Engineer: One isoleucine on the target holds an asparagine from our binder by its backbone while a leucine and a tyrosine lean against it. The target is the CdiI immunity protein domain-containing protein from Mixta, and we start from a 75-residue minibinder.

Target sequence: MSNENYPSMREFFDIIWGPTSSDSFGFSYPEMVSTYINSVGRDEYLDYIIADIDKFLKEHPENASASVAFDALFSLPGFSLRFPPTLTVFLTWLSSYLKELAQQ

Starting binder: SFLNLSALETIIIANLIKYLMELIKEVVPPEDNAPLKTVQEIGERFRRNGGKITEEDLETLKRLLKEMEKIRRAQ

Predicted structure:
């Protein structure tokens, strides 16, 4: 089911990790994120991605509820577990990293 | 001429093409097939050329993504 609450966050993960990708193909997550931003995503839509991530974290401050919501967003049980050390810690880092990339 | 893509860039572009075709189907009426046809033709060239893309085709994908996302957010 399409979820209109975080459309730019969903797009970001779908393009970087693909709809059915099983792993990262040996790339680090900072490398994957920076490659996306430098090839596709450096414009006003980066701000939309950041806003969606921050909204998601505000609405789901505890990792257990965030993990359930994230997996449901992608209809993919266990997807949240691919993002160590926990999904909320990962998303917090990701928001900060994207903000740094946006200022470059 | 073809861009010199890393393996990761190639994967991301393949995912972008797939995502964009689905987004177009979601937000564009089926009687307006021009955007979908454009992306399908880029996808066919990409596959036929072994995962290579011209700068022009990549810029077209990026422009269409922005346009389709704008339409989706307005709906």
């Amino acid at each position: 089911m399409s979820n209109e609450n975080y459309p730019s966050m969903r797009e970001f993960f779908d393009i970087i990790w693909g709809p059915t990708s099983s792993d990262s193909f040996g790339f680090s997550y900072p490398e994957m994120v920076s490659t996306y931003i430098n090839s596709v995503g450096r414009d006003e839509y980066l701000d939309y991605i950041i806003a969606d991530i921050d909204k998601f974290l505000k609405e789901h401050p505890e990792n257990a509820s965030a993990s359930v919501a994230f997996d449901a967003l992608f209809s993919l049980p266990g997807f949240s577990l691919r993002f160590p050390p926990t999904l909320t810690v990962f998303l917090t880092w990701l928001s900060s990293y994207l903000k740094e990339l946006a200022q470059q | 001429s073809f861009l010199n893509l890393s393996a990761l860039e190639t994967i991301i572009i393949a995912n972008l093409i797939k995502y964009l075709m689905e987004l177009i189907k979601e937000v564009v009426p089926p009687e307006d097939n021009a955007p979908l046809k454009t992306v399908q033709e880029i996808g066919e060239r990409f596959r036929r050329n072994g995962g290579k893309i011209t700068e022009e085709d990549l810029e077209t994908l990026k422009r269409l993504l922005k346009e389709m996302e704008k339409i989706r957010r307005a709906q």

How do they meet?

Analyst: Every structure and binding verdict here comes from computation, not experiment. That isoleucine is the target's Ile15, met by Asn15, Leu16 and Tyr19 on the binder's first helix. Earlier in that helix, Leu8, Ile11 and Ile12 cover a patch including the target's Phe25, Phe27, Met32 and Tyr36. The binder's third helix runs past the target's Val40, Tyr45 and Tyr48.

Engineer: The first trial makes two swaps in the binder, glutamate 22 to arginine and leucine 58 to phenylalanine. What happens?

Analyst: Predicted binding is improved, and this becomes the baseline. Glu22, on the first helix, has no steady partner, whereas arginine forms a salt bridge with the target's Asp14, despite the positive Arg10 nearby. On the third helix, Leu58 only grazes the target's Ser39, and the larger ring rests against it. The binder's Leu16 loses touch with the target's Val40. Either swap, or both, could account for the gain.

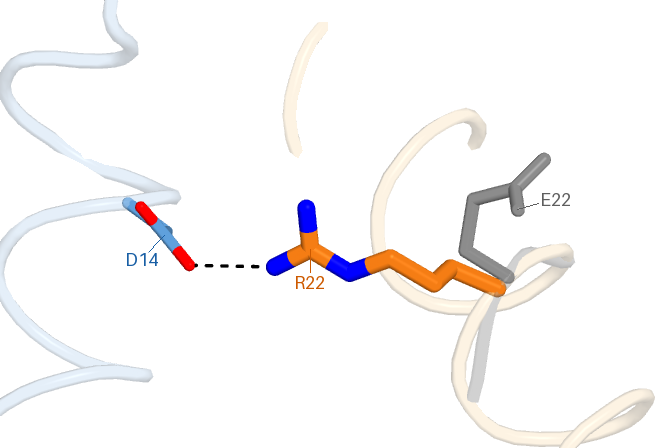
Glutamate 22 to arginine near Asp14, with the old side chain gray, the new one orange and target residues blue. These views use one predicted model apiece and draw its polar contacts as dashes; a bond that most other predictions lack is treated as absent in the text.

Engineer: What about lysine 62 to asparagine, on the third helix?

Analyst: It is a far poorer predicted binder, so the baseline stays. Lys62 lies against the target's Val40, and the shorter, polar asparagine may be unable to cover that nonpolar side chain. The variant has no reliable modelled placement, so that remains a guess.

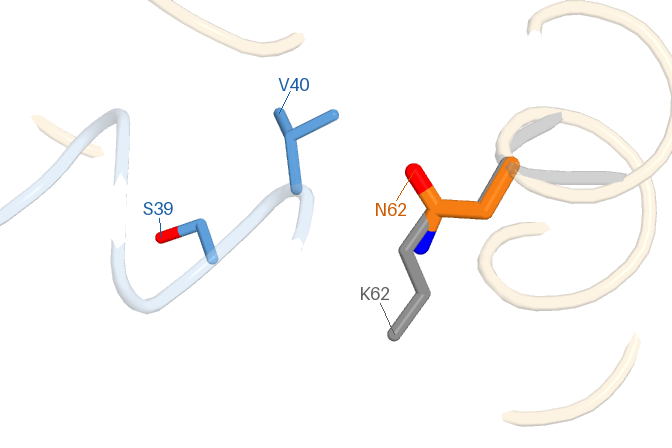
Lysine 62 to asparagine, laid onto the earlier design's pose, with the target's Ser39 and Val40.

Engineer: Back on the first helix, lysine 18 to aspartate?

Analyst: Predicted affinity rises, and we carry the swap forward. Lys18 has no consistent contact, and aspartate merely brushes the target's Pro19, which explains little. The effect may be indirect: the binder's Ile11 and Asn15 both engage the target's Thr20, Asn15 through a backbone hydrogen bond. The binder's Arg72 also bonds to the backbone of the target's Pro7, while Tyr19 loses a hydrogen bond to the target's Glu11.

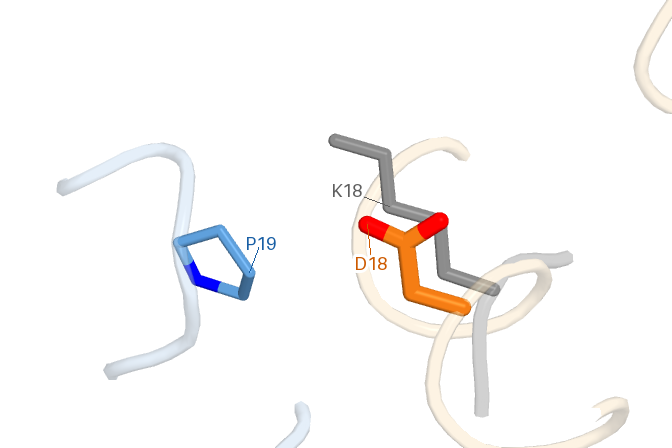
Lysine 18 to aspartate beside the target's Pro19.

Engineer: And glutamate 26 to tyrosine, further along that helix?

Analyst: Predicted binding is weaker, and we keep glutamate. In this baseline it forms a salt bridge with the target's Arg10. Tyrosine instead lies against Met1 and Ser2 at the target's N-terminus. Contact with a potentially mobile chain end is probably a poor trade for a charge pair, even though the binder's Tyr19 also reaches Met1 and regains its bond to Glu11.

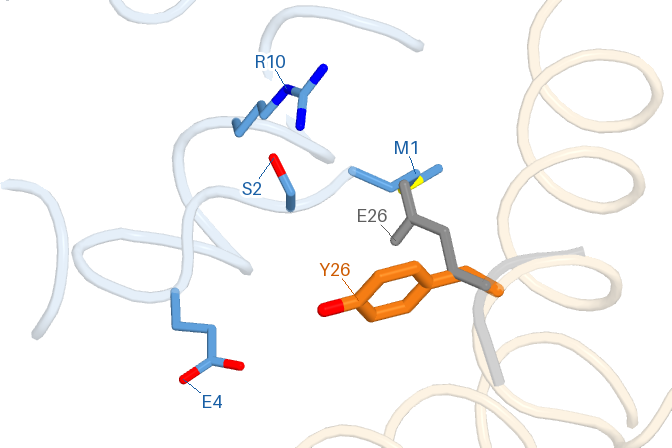
Glutamate 26 to tyrosine with the target's Met1, Ser2, Glu4 and Arg10.

Engineer: How does isoleucine 11 to threonine fare?

Analyst: Predicted binding is essentially unchanged, so isoleucine stays. It touches the target's Thr20, Ser22 and Phe25, while the smaller threonine touches Thr20 and Ser21. The binder's Asn15 trades its Thr20 backbone bond for a hydrogen bond to Ser21. This hydroxyl-rich stretch seems to accept either small branched side chain.

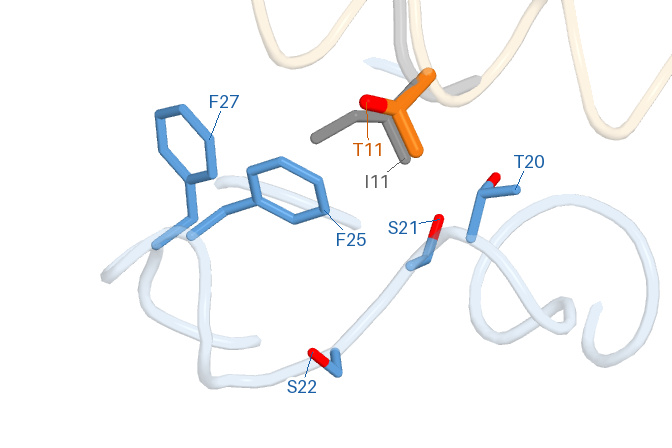
Isoleucine 11 to threonine near the target's Thr20, Ser21, Ser22 and Phe25.

Engineer: On the third helix, lysine 66 to tyrosine?

Analyst: That is predicted to impair binding, and it is dropped. Lys66 here forms a salt bridge with the target's Glu44. Tyrosine rests on the target's Tyr45 and makes a backbone hydrogen bond with it, but removes a positive charge from an acidic neighborhood, which is the likely cost.

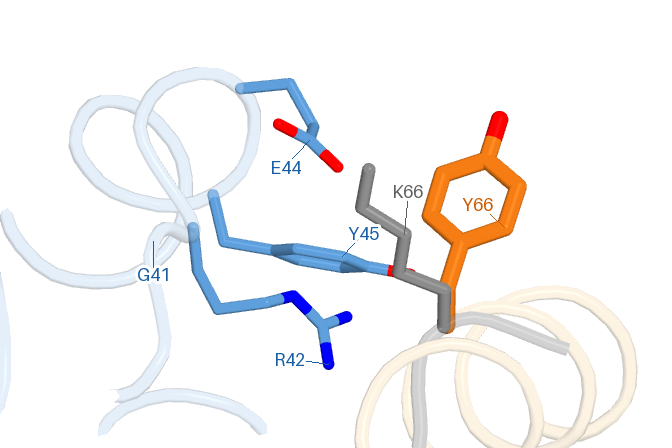
Lysine 66 to tyrosine near the target's Glu44 and Tyr45.

Engineer: Asparagine 15 to glutamine adds just one methylene. What does it do?

Analyst: Predicted affinity falls, so we retain asparagine. Asn15 hydrogen-bonds to the backbones of the target's Ile15 and Thr20 and fits against Ile15 and Gly18. Glutamine keeps only the Ile15 bond. The binder's Ile11 also leaves Thr20 and Ser22, and Leu16 leaves Ile15. The longer amide apparently cannot bridge the same backbone groups.

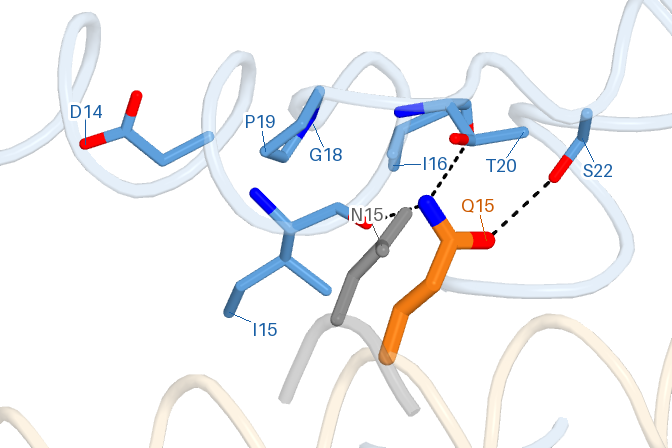
Asparagine 15 to glutamine with the target's Ile15, Gly18 and Thr20.

Engineer: What about tyrosine 19 to lysine, a turn further on?

Analyst: Predicted binding is reduced, and the baseline holds. Tyr19 lies across the target's Glu11, Asp14 and Ile15. Lysine reaches the same residues and adds a salt bridge to Asp14, and the binder's third helix gains some contacts too. But the new charge sits near the target's Arg10, and a thin chain probably covers this surface less well than a ring.

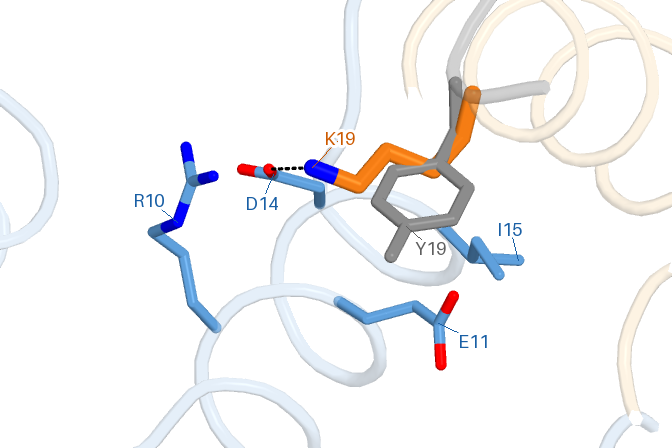
Tyrosine 19 to lysine with the target's Arg10, Glu11, Asp14 and Ile15.

Engineer: Near the start of that helix, leucine 8 to asparagine?

Analyst: This is a poorer predicted binder, so leucine remains. Leu8 nestles among the target's Phe27, Glu31, Met32 and Thr35. Asparagine keeps all but Glu31, yet puts a polar amide against largely nonpolar surface, presumably an unfavorable match. The binder's Glu9 and Ile12 gain contacts, but Ile11 slips off the target's Thr20 and Ser22, and Asn15 off Gly18.

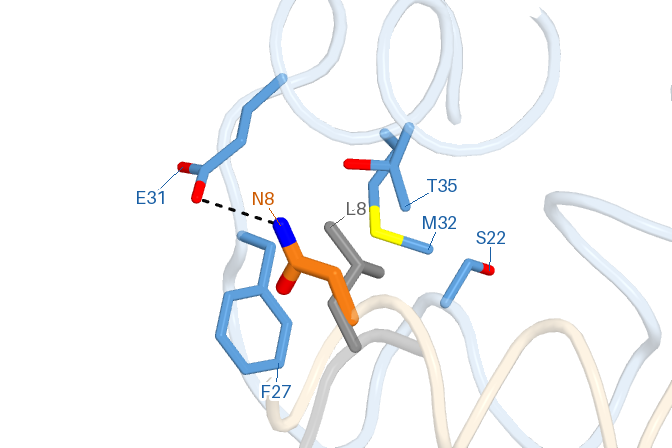
Leucine 8 to asparagine among the target's Phe27, Glu31, Met32 and Thr35.

Engineer: Glutamate 69 to arginine reverses a charge on the third helix. How does that go?

Analyst: Predicted binding is much stronger, and this is the new baseline. Glu69 sits against the target's Glu11, negative beside negative. Arginine makes a salt bridge there and still lies on the target's Tyr45. The binder's Tyr19 regains its hydrogen bond to Glu11, and Arg72 exchanges its Pro7 backbone bond for a bond to Tyr45. Turning repulsion into attraction plausibly explains the size of the gain.

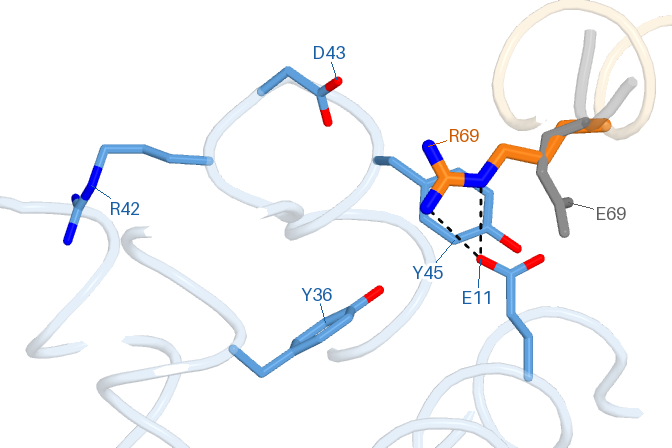
Glutamate 69 to arginine with the target's Glu11, Tyr36, Asp43 and Tyr45.

Engineer: And lysine 66 to arginine?

Analyst: Predicted affinity holds about level, and lysine stays. In this baseline its salt bridge is with the target's Asp43, which arginine hardly reaches. Taken with the tyrosine result, that suggests a positive charge in the area matters more than one particular pairing.

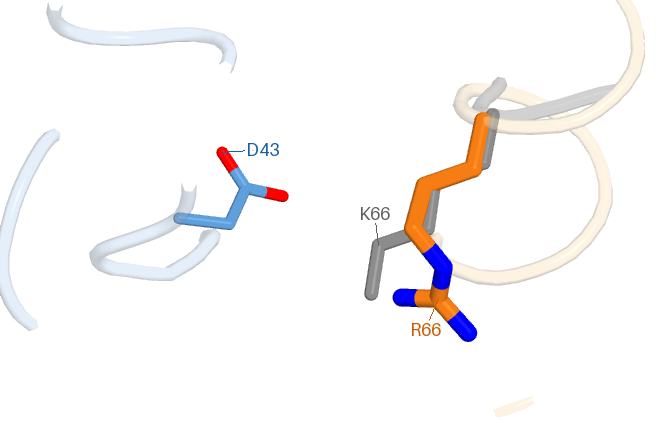
Lysine 66 to arginine beside the target's Asp43.

Engineer: What does lysine 62 to leucine do?

Analyst: There is little change in predicted binding, so the swap is not kept. Lys62 now only skims the target's Ser39 and Val40, while leucine settles against Val40. The charge therefore looks dispensable. Lysine and leucine both offer a hydrocarbon stretch that asparagine lacks, though asparagine is compared with an earlier baseline.

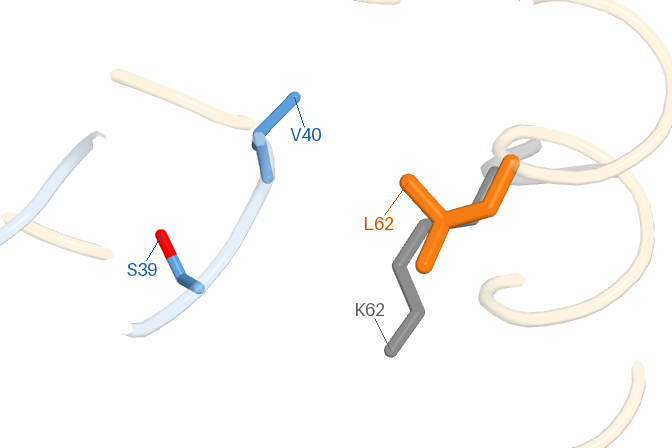
Lysine 62 to leucine beside the target's Ser39 and Val40.

Engineer: How about leucine 8 to isoleucine?

Analyst: Predicted binding is about the same, and we stay with leucine. Isoleucine meets the same target residues, Phe27, Glu31, Met32 and Thr35, as suits a nonpolar side chain of equal size. The binder's Ala7 reaches Phe27, and Ile11 shifts from the target's Thr20, Ser22 and Phe25 to Asp23 and Ser24 with no evident net cost.

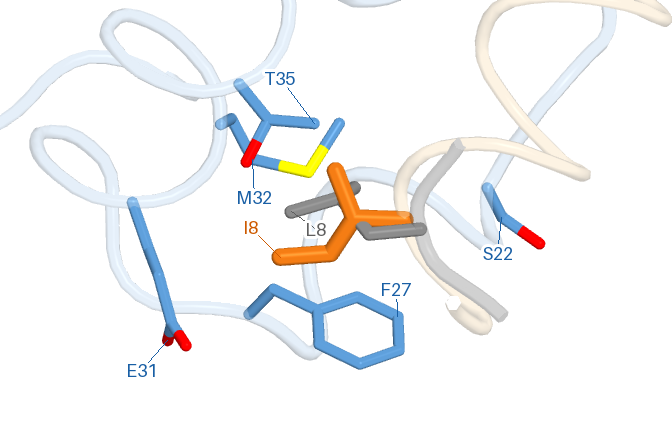
Leucine 8 to isoleucine among the target's Phe27, Glu31, Met32 and Thr35.

Engineer: And asparagine 15 to leucine?

Analyst: Predicted affinity falls sharply, and asparagine is retained. Leucine is similar in size, but its side chain cannot hydrogen-bond. The links to the target's Ile15 and Thr20 backbones vanish, leaving contact with Ile16. The binder's Ile11 loses Thr20 and Ser22, and Ile12 loses Thr35. The amide seems to help seat the surrounding helix.

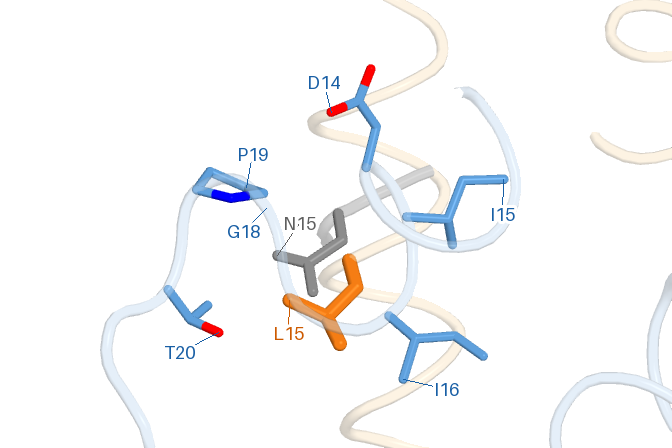
Asparagine 15 to leucine with the target's Ile15, Ile16, Gly18 and Thr20.

Engineer: This trial pairs isoleucine 11 to tyrosine with arginine 69 to isoleucine. What is the result?

Analyst: Together they are predicted to impair binding severely, and neither is kept. Tyr11 keeps the target's Phe25 and hydrogen-bonds to Ser21, but gives up Thr20 and Ser22, while the binder's Asn15 loses its Thr20 bond. Ile69 touches the target's Glu11 and Tyr45 but cannot form arginine's salt bridge. That loss is a reasonable suspect, but the trial cannot separate the two swaps.

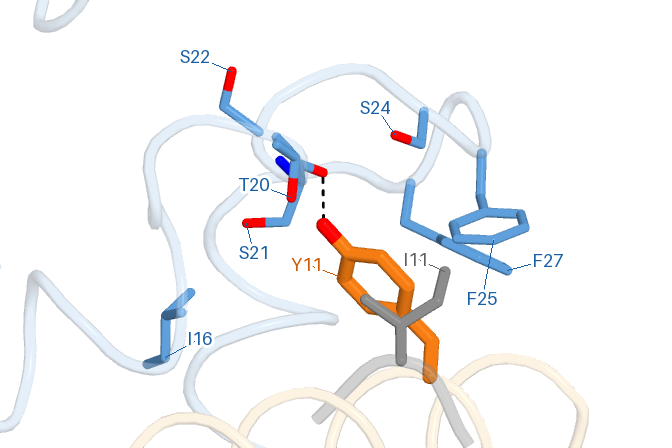
Isoleucine 11 to tyrosine near the target's Thr20, Ser21, Ser22 and Phe25.

Engineer: What about leucine 8 to tryptophan?

Analyst: Predicted binding is weaker, so the baseline stands. Tryptophan gives up the target's Glu31, extends to Ile16 and Ser21, and hydrogen-bonds to the Met32 backbone. The binder's Asn15 gains bonds too, but Ile11 loses the target's Ser22 and Phe58 loses Val40. The added contacts do not explain a decline; perhaps the bulky ring shifts the overall fit.

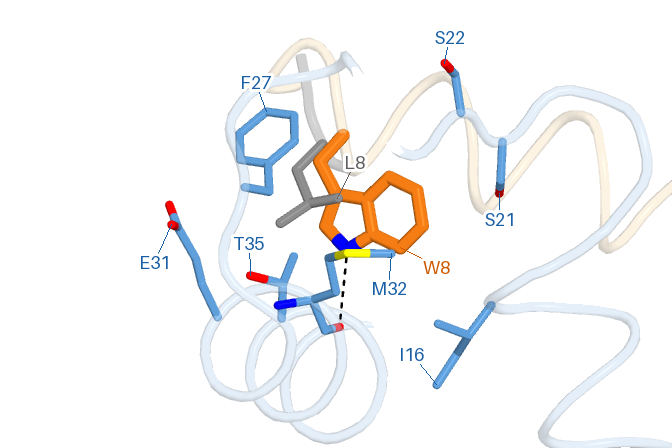
Leucine 8 to tryptophan with the target's Ile16, Ser21, Phe27, Met32 and Thr35.

Engineer: A turn along the helix, isoleucine 12 to leucine?

Analyst: Predicted affinity barely moves, and isoleucine stays. Both rest on the target's Thr35 and Tyr36. Leucine also reaches Ile16, and the binder's Lys62 settles on Val40, without clear benefit. Either aliphatic shape appears to suit this spot.

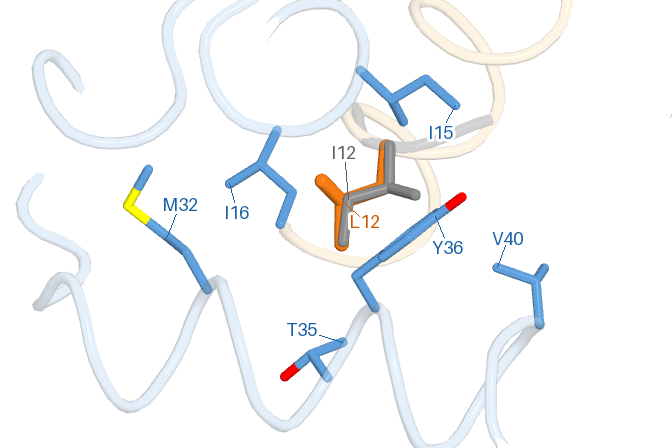
Isoleucine 12 to leucine with the target's Ile16, Thr35 and Tyr36.

Engineer: How does arginine 69 to tyrosine fare?

Analyst: It is a much poorer predicted binder, so arginine remains. Tyrosine hydrogen-bonds to the target's Ser8 and lies against Tyr45 and Tyr48, but the Glu11 salt bridge is gone. The binder's Tyr19 and Arg72 also lose their links to Glu11, and Arg72 its bond to Tyr45. Arg69 seems to support a polar network that aromatic contact cannot replace.

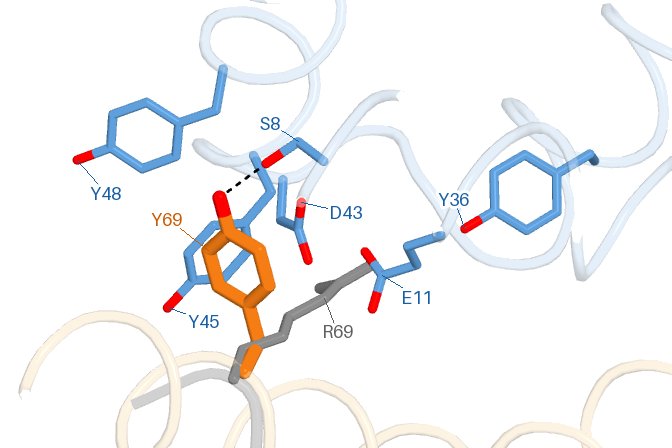
Arginine 69 to tyrosine with the target's Ser8, Glu11, Tyr45 and Tyr48.

Engineer: And asparagine 15 to tyrosine?

Analyst: Predicted binding is greatly reduced, and the swap is set aside. The ring rests on the target's Ser21 and makes neither of asparagine's backbone bonds. The binder's Ile11 comes away from the target's Thr20 and Ser22, and Leu16 from Ile15. With glutamine and leucine also falling short, this position appears to need both a short reach and hydrogen bonding.

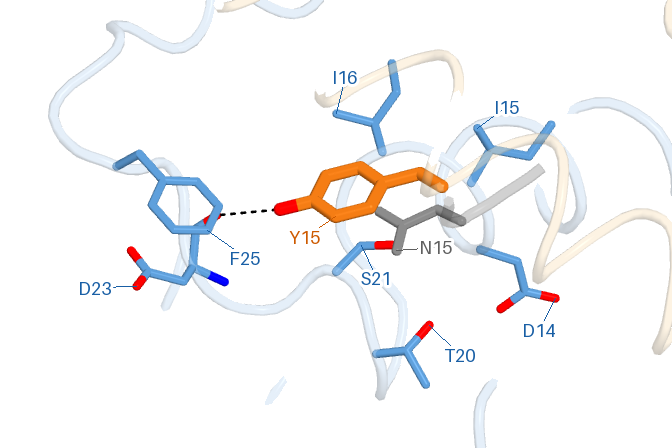
Asparagine 15 to tyrosine with the target's Ile15, Thr20 and Ser21.

Engineer: Which design comes out best overall?

Analyst: The one carrying lysine 18 to aspartate, glutamate 22 to arginine, leucine 58 to phenylalanine and glutamate 69 to arginine. Its predicted binding is far stronger than the starting design's, and its interface is modelled with confidence.

Final binder: SFLNLSALETIIIANLIDYLMRLIKEVVPPEDNAPLKTVQEIGERFRRNGGKITEEDFETLKRLLKEMRKIRRAQ

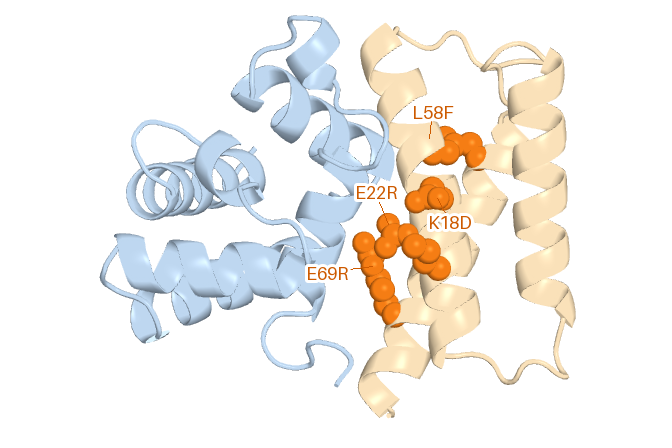
The whole final complex, target pale blue and binder pale orange, with side chains that differ from the start as orange spheres.

Engineer: So what does this target want from a binder?

Analyst: The predictions favor asparagine at binder position 15, bonding to the target's Ile15 and Thr20 backbones, and arginine at 69, pairing with the target's Glu11 alongside the binder's Tyr19 and Arg72. They favor medium aliphatic side chains at 8 and 12 over the patch from Phe27 to Tyr36, and accept isoleucine or threonine at 11. Position 66 suits a positive charge, 62 lysine or leucine, and 26 glutamate over tyrosine. Asp18 is favored, perhaps indirectly, and Arg22 and Phe58 are supported only as a pair.

They argue against an acid facing the target's Glu11, asparagine at binder position 8 or 62, tryptophan at 8, lysine at 19, and longer or nonpolar replacements at 15. Above all, they disfavor trading a well-placed charge or backbone hydrogen bond for a bigger ring.